How does an antibody grip a helical surface where charged side chains crowd around small nonpolar patches? Burying a charge costs it its water, so a binder must supply polar partners while also covering the exposed carbon. This is the problem posed by a site on a putative quinol monooxygenase from Exiguobacterium.

Target sequence: MKMYALIGKLVTRSGNRDKLVSILSEAAKEVGGIAGCEAYRVHVSLDEPDTVFVYEVWKSEETHQASLTIPEVKAYIDQARPILENVERIATLELRS

Starting antibody Fv: VH: DVQLQESGPSLVKPSQTLSLTCSVTGDIKYSYHWSWIRKFPGNRLEYMGYVDYNGGTGYNPSLKSRISITRDTSKNQYYLDLNSVTTEDTATYYCANLSVGYWGQGTLVTVSA VL: DIVLTQSPATLSVTPGNSVSLSCRASQSVGYLLHWYQQKSHESPRLLIKFEDILESGIPSRFSGSGSGTDFTLSINSVETEDFGMYFCQQSFGDSYTFGGGTKLEIK

Predicted starting complex, target first:
């Protein structure tokens, strides 16, 4: 079974990048051990001051979709929403190595 | 909705083990951190520790030699054992999921001879 | 451990006035600072996470500010239902800690 990966681009309202990083970092710590989540890595853009990228690896697309209904995941999404301008899935990927 | 309820003895003698159960209702199919917190007389809160879905734990260093937090996934129950209690362990004990802000109603445990 | 020092310990206020509650951390916690309310005979209620993000259902008269080591919870136009204990909590360290609390009481 081939693992499902994705890269998300999150653009914050001006000046909120570090707060988004804090939210995502706590989320990674608290829920990164969820069954089916193999990696969850938060990156700040070196080119765009309000942009964050997240690289995620899941055992399957289904496990990623199921994670979105988990109460803790919903809570972190809701906490991030007020500081976000845009969220875009910029790649969906199949892990080969 | 998720609801948390603490249960166990309200009175424990010094040197005994305090054992409490957190019963969780609602949909909890996924891995979460389930924590124990206590409130002392005088309103001070102390984070005690957690257990996650995989049985991993993290404990307050001041309690690490006496504390054990475990789970029974089949019963949706989370357990606190605190060994060798003294009167200083008298407190209201809460179970909680701090990520979503769910707290039990709390249970007062008095440690007295 | 990261020590959180809340001040003042007690704050007396007439309803309708505004107040600010302070929480100071012994080292930087970034934005990993959260605020709880606890009324008598109730469980703690999460008000604000991540310095200034209001939880669903919390009135907009509550707001947070700060970062790093110095944080403030503000209540604009205090209502009678707001009296009780207020705690800050950090989630930066290996073990979470709470502040000593501020009691908000009627003047």

All structures here are predicted, and every verdict on binding is computed from them rather than measured. Antibody residues are marked HC (heavy chain) or LC (light chain) and numbered sequentially along each chain; unmarked residues belong to the target.

The first mutant combines HC Y32N and HC S99Q. HC Tyr32, in CDR-H1, only grazes Glu72, while HC Ser99, in CDR-H3, lies against Glu72 and hydrogen-bonds to Tyr76. The pair is predicted to be damaging, so the starting sequence remains the working design. No reliable pose emerges. Glutamine may be too long for the serine's niche, but losing the aromatic ring could equally be responsible.

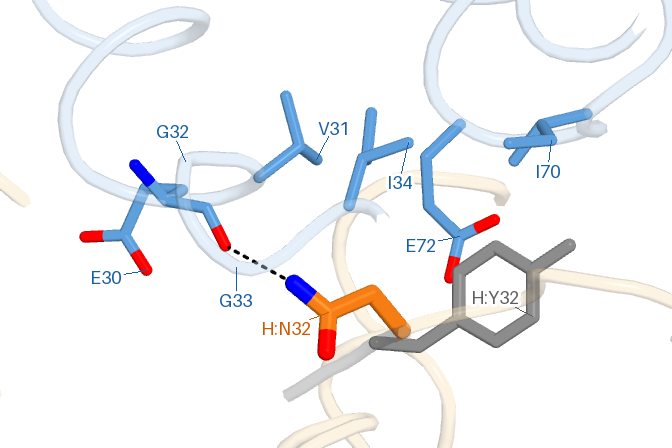
HC Y32N near Glu30, Ile34, Ile70 and Glu72, with the old side chain in gray, the new one in orange and target residues in blue. Throughout, dashed lines are the polar contacts of just the one model drawn; the text follows the consensus of the predictions, so the two can differ.

HC Y30D and HC H33K both alter CDR-H1, where HC Tyr30 rests on Ala66 and Ile70 and HC His33 hydrogen-bonds to the side chain and backbone of Glu30. This mutant is a far poorer predicted binder and is dropped. It cannot be placed on the target with confidence. Offering Glu30 a positive charge is apparently not enough, at least when an aspartate also replaces a ring on a nonpolar patch.

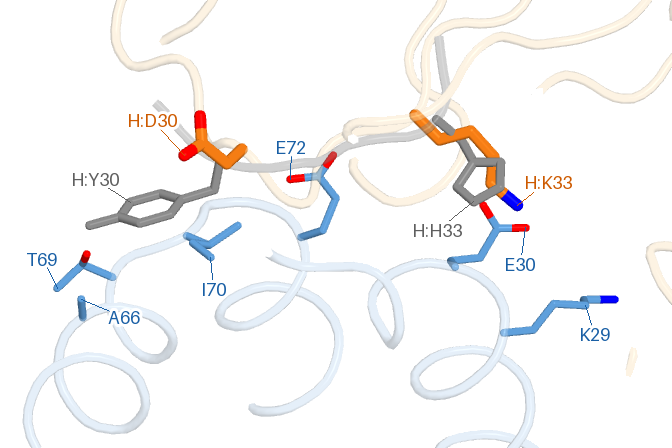
HC H33K and HC Y30D laid onto the earlier pose, near Glu30, Ala66 and Ile70.

LC E51V removes a CDR-L2 glutamate that forms a salt bridge with Lys19. The change is predicted to be tolerated, but brings no gain and is not kept. The valine finds no lasting contact. Since LC Asp52 also pairs with Lys19, one acid may suffice here.

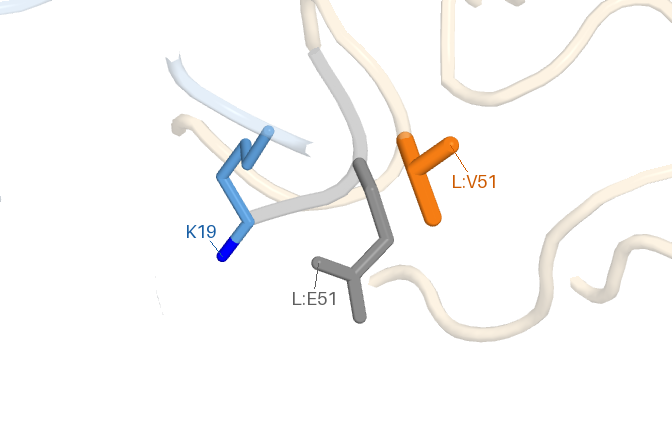
LC E51V beside Lys19.

The next mutant joins HC Y32F to LC F50S. HC Tyr32 brushes Glu72, and LC Phe50 in CDR-L2 covers Ile23, Glu26, Tyr76 and Gln79. Together the changes are expected to reduce affinity, and neither is retained. HC Phe32 settles against Glu30, Ile34, Ile70 and Glu72, but LC Ser50 offers only a hydrogen bond to Gln79. HC His33 loses its bonds to Glu30, and HC Ser99 switches its bond from Tyr76 to Glu30. Uncovering the patch beneath LC Phe50 is a plausible cost, though it is not tested alone.

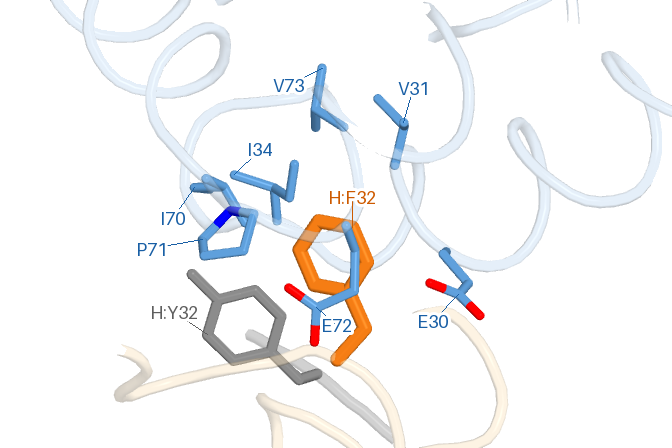
HC Y32F among Glu30, Ile34, Ile70 and Glu72.

In CDR-L3, LC G93R replaces a glycine that scarcely reaches Lys29. It is expected to hurt badly, and the working design stands. With no dependable pose, contacts cannot explain the result. Arginine might repel Lys29, or the loop might need glycine's backbone freedom.

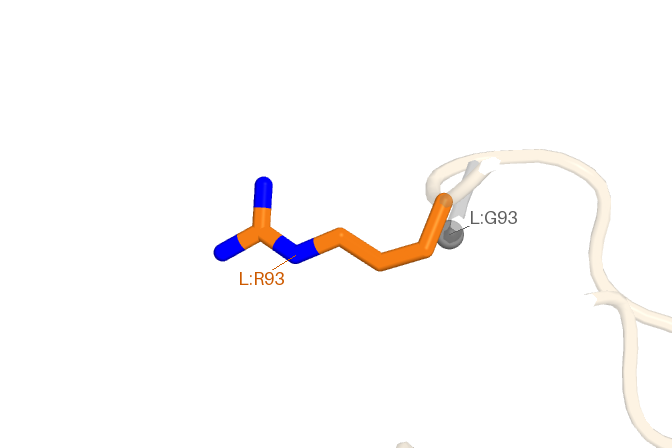
LC G93R, with no target residue close enough to be drawn.

HC H33R, HC N54R and LC I53V arrive together. HC His33 bonds to Glu30, HC Asn54 in CDR-H2 skims Gly33, and LC Ile53 in CDR-L2 leans on Gln79. The combination is predicted to be tolerated, without advantage, and is set aside. The antibody now docks differently: HC Arg33 forms a salt bridge with Glu88, LC Val53 meets Arg81, and HC Arg54 has no stable partner. The result therefore says little about these changes at the original site.

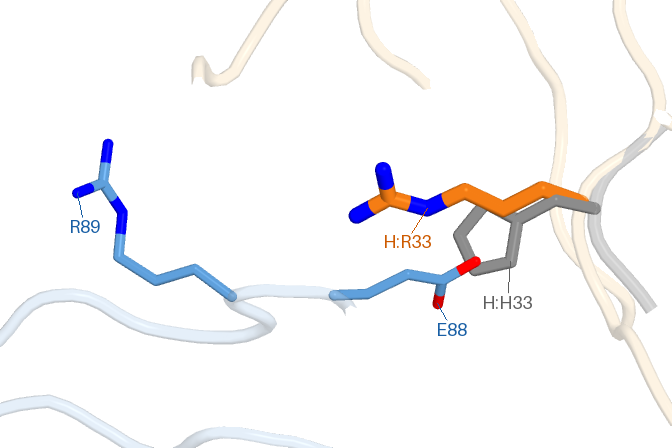
HC H33R near Glu88 and Arg89, with the old binder laid onto the new pose.

HC Y30V and HC H33E revisit the tyrosine on Ala66 and Ile70 and the histidine bonded to Glu30. They are predicted to be severely damaging and are discarded. No trustworthy pose is found. A carboxylate facing Glu30 would likely be repelled, although the valine may contribute too.

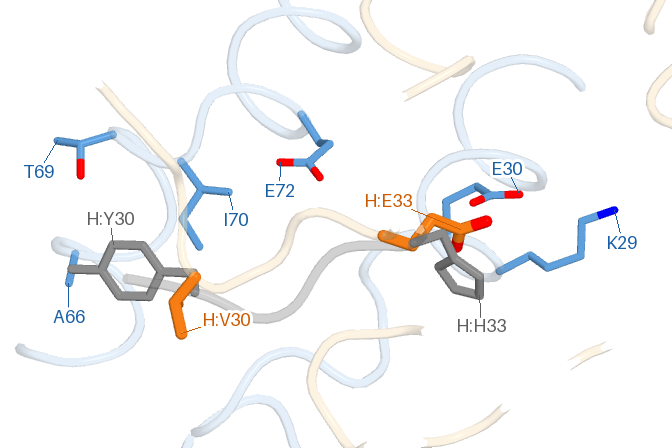
HC H33E and HC Y30V laid onto the earlier pose, near Glu30, Ala66 and Ile70.

Another mutant pairs HC Y30N, again at the Ala66 and Ile70 contact, with LC F92L, at a CDR-L3 residue in faint contact with Lys29. It is a better predicted binder and becomes the working design. HC Asn30 merely brushes Pro71, while the backbone of LC Leu92 hydrogen-bonds to Lys29. HC His33 trades its bonds to Glu30 for one from its backbone to Glu72, HC Ser99 gains a bond to Glu30, and LC Glu55 loses one to Gln79. The benefit may come from the loops reseating, and neither change can take sole credit.

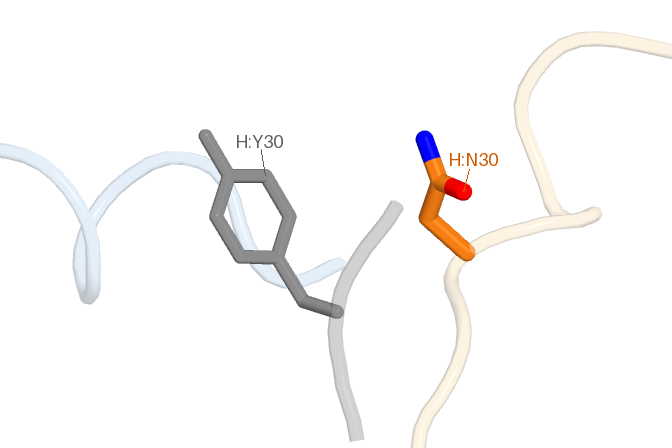
HC Y30N, with the old binder laid onto the new pose and no target residue close enough to be drawn.

HC S31Y and LC L32N follow. HC Ser31 lightly touches Pro71 and Glu72, and LC Leu32 in CDR-L1 sits against Ser22 and Glu26. These changes are expected to enhance affinity, and both are carried forward. HC Tyr31 rests on Pro71, and LC Asn32 hydrogen-bonds to Ser22 and Glu26. HC Tyr32 also gains a bond to the Ile34 backbone, and LC Phe50 reaches Ser22. Either change could help: rings stack well on proline, and an amide satisfies polar groups that leucine only covers.

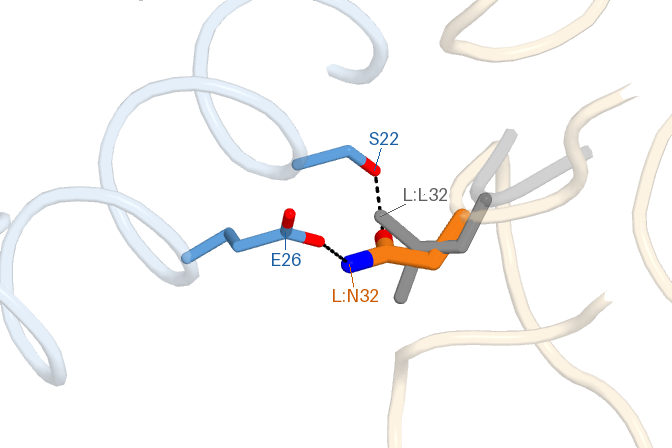
LC L32N beside Ser22 and Glu26.

HC N30K replaces an asparagine that by now lies against Ile70. The change is expected to hurt, so the asparagine stays. Lysine makes only glancing contact with Ile70, Pro71 and Glu72. HC Tyr32 moves against Glu30 and Glu72 and loses its bonds to the Gly33 and Ile34 backbone, while LC Leu92 loses its bond to Lys29. A long, charged side chain probably fits poorly by Ile70 and unsettles its neighbours.

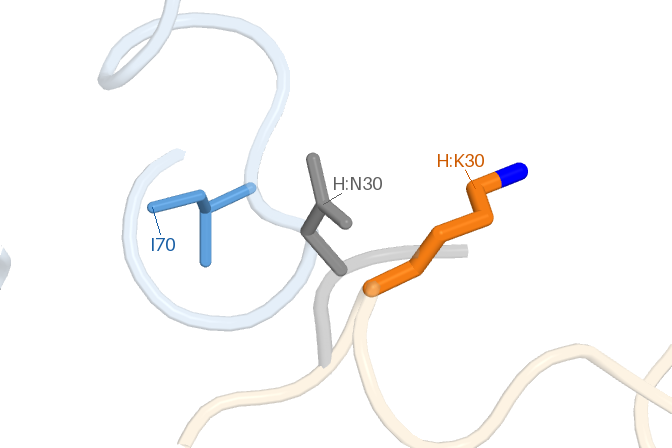
HC N30K beside Ile70.

The next mutant carries HC H33R, LC G30R and LC Y31F. HC His33 contacts Glu30 and bonds through its backbone to Glu72. In CDR-L1, LC Gly30 grazes Ser22, and LC Tyr31 lies on Asp18 and Lys19 with a backbone bond to Ser22. The set is predicted to be advantageous and is adopted. HC Arg33 keeps the histidine's contacts, LC Arg30 still hardly meets Ser22, and LC Phe31 stays on Asp18 and Lys19 without the Ser22 bond. HC Tyr53 picks up Ile34 and the Ala35 backbone, while HC Tyr32 loses its bonds to that loop and HC Ser99 its bond to Glu30. These exchanges offer no clear explanation, though added positive charge may suit the nearby acids.

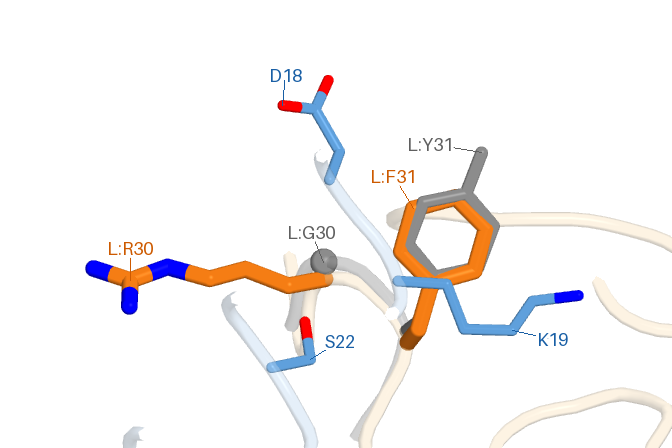
LC Y31F and LC G30R near Asp18, Lys19 and Ser22.

HC N54K and LC I53V alter an asparagine now hydrogen-bonded to the Gly33 backbone and the isoleucine on Gln79. The result is a poorer predicted binder, which is not kept. HC Lys54 loses the bond, and HC Tyr53 takes it up. LC Val53 still meets Gln79 and LC Phe31 reaches Ser22, but the salt bridge from LC Glu51 to Lys19 disappears. Either change could be at fault.

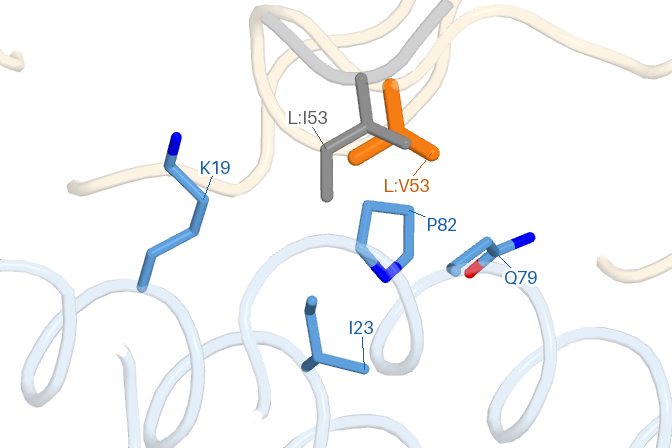
LC I53V near Lys19, Ile23, Gln79 and Pro82.

LC I53V is then made alone, shortening the side chain on Gln79 by one carbon. It is expected to reduce affinity, and isoleucine is retained. Again valine keeps Gln79, LC Phe31 gains Ser22, and LC Glu51 parts from Lys19. That bridge seemed dispensable earlier, so its loss may signal a shifted CDR-L2 rather than cause the penalty. In this pose, isoleucine's extra bulk probably helps seat the loop.

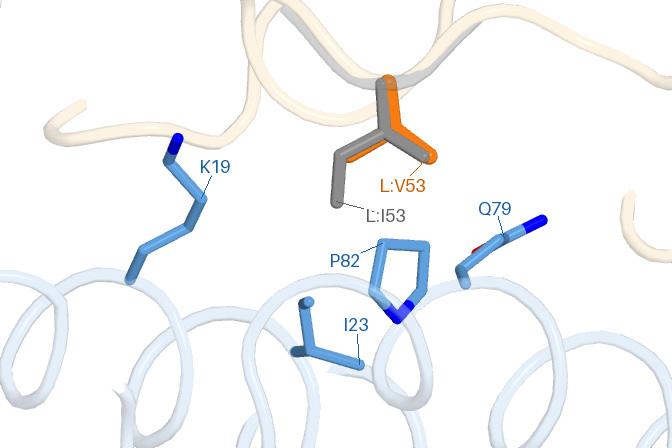
LC I53V with Lys19, Ile23, Gln79 and Pro82 around it.

LC E55M replaces a CDR-L2 glutamate that now only skims Gln79. The change is expected to help and joins the working design. Methionine touches Gln79 just as lightly, but the HC Ser99 backbone now bonds to Gln79, and framework residue LC Lys49 regains a salt bridge with Glu26. LC Phe50 shifts from Gln79 to Ser22, and HC Tyr53 releases Ile34 and Ala35. The effect seems indirect, perhaps arising from the removal of an unpaired negative charge.

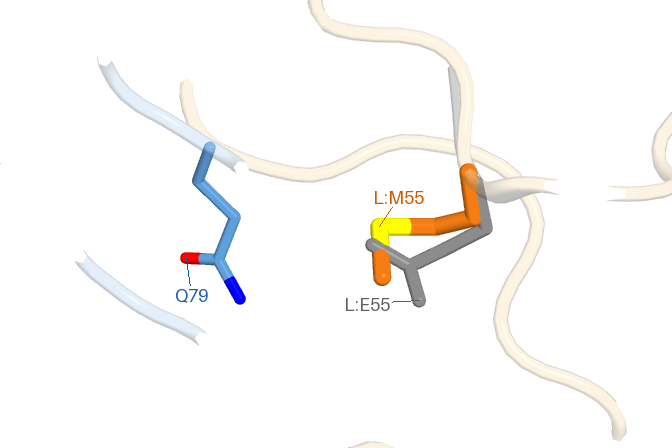
LC E55M beside Gln79.

HC Y32F, LC F31L and LC F50L each alter an aromatic residue. HC Tyr32 covers Glu30, Val31, Gly33 and Ile34 and bonds through its backbone to Glu72. LC Phe31 lies on Asp18 and Lys19, and LC Phe50 spans Ser22, Ile23, Glu26 and Tyr76. This mutant is a much poorer predicted binder and is rejected. HC Phe32 gives up only Val31 and LC Leu31 keeps its partners, but LC Leu50 loses Ser22 and Tyr76 while adding a backbone bond to Lys19. Also gone are a salt bridge from HC Arg33 to Glu30, the HC Ser99 bond to Gln79 and the HC Val100 contact with Glu72. Losing the LC Phe50 ring is a likely cause, but both mutants lacking it also carry HC Y32F.

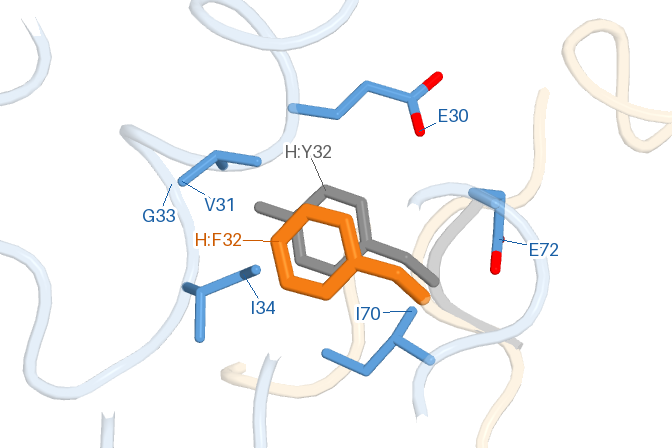
HC Y32F among Glu30, Val31, Gly33, Ile34 and Glu72.

The best design overall carries HC Y30N, S31Y and H33R with LC G30R, Y31F, L32N, E55M and F92L, and is a far better predicted binder than the start.

Final sequence: VH: DVQLQESGPSLVKPSQTLSLTCSVTGDIKNYYRWSWIRKFPGNRLEYMGYVDYNGGTGYNPSLKSRISITRDTSKNQYYLDLNSVTTEDTATYYCANLSVGYWGQGTLVTVSA VL: DIVLTQSPATLSVTPGNSVSLSCRASQSVRFNLHWYQQKSHESPRLLIKFEDILMSGIPSRFSGSGSGTDFTLSINSVETEDFGMYFCQQSLGDSYTFGGGTKLEIK

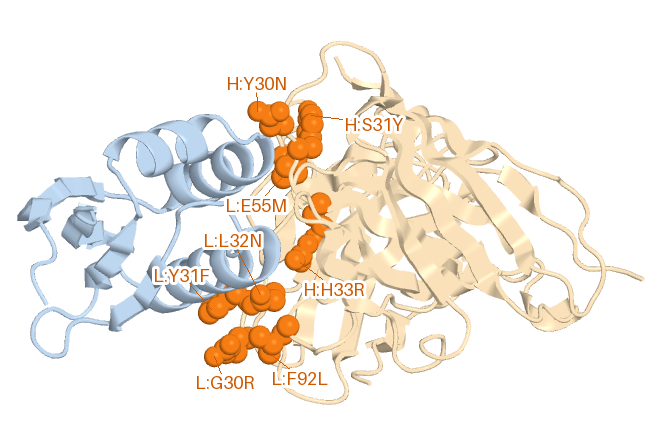
The whole final complex, with the target in pale blue, the binder in pale orange and side chains that differ from the start as orange spheres.

The predictions favor a binder that combines broad rings with well-placed polar partners. On the light chain, that means aromatic LC Phe50 over Ile23 and Tyr76, full-sized LC Ile53 between Lys19 and Gln79, and an acid near Lys19. Glu26 is met by LC Asn32, LC Ser91 and positively charged LC Lys49, while neutral methionine is preferred to glutamate at LC 55. On the heavy chain, the rings of HC Tyr31 and HC Tyr32 cover Pro71 and the stretch from Glu30 to Ile34. HC Arg33, joined by LC Tyr96, satisfies Glu30, and the small polar HC Asn54, HC Asn97 and HC Ser99 bond to Gly33, Glu72 and Tyr76 respectively.

The predictions argue directly against lysine at HC 30, valine at LC 53 and arginine at LC 93. Less certainly, because the changes came in groups, they disfavor an acid at HC 33, longer side chains at HC 99, and replacing HC Tyr32 or LC Phe50.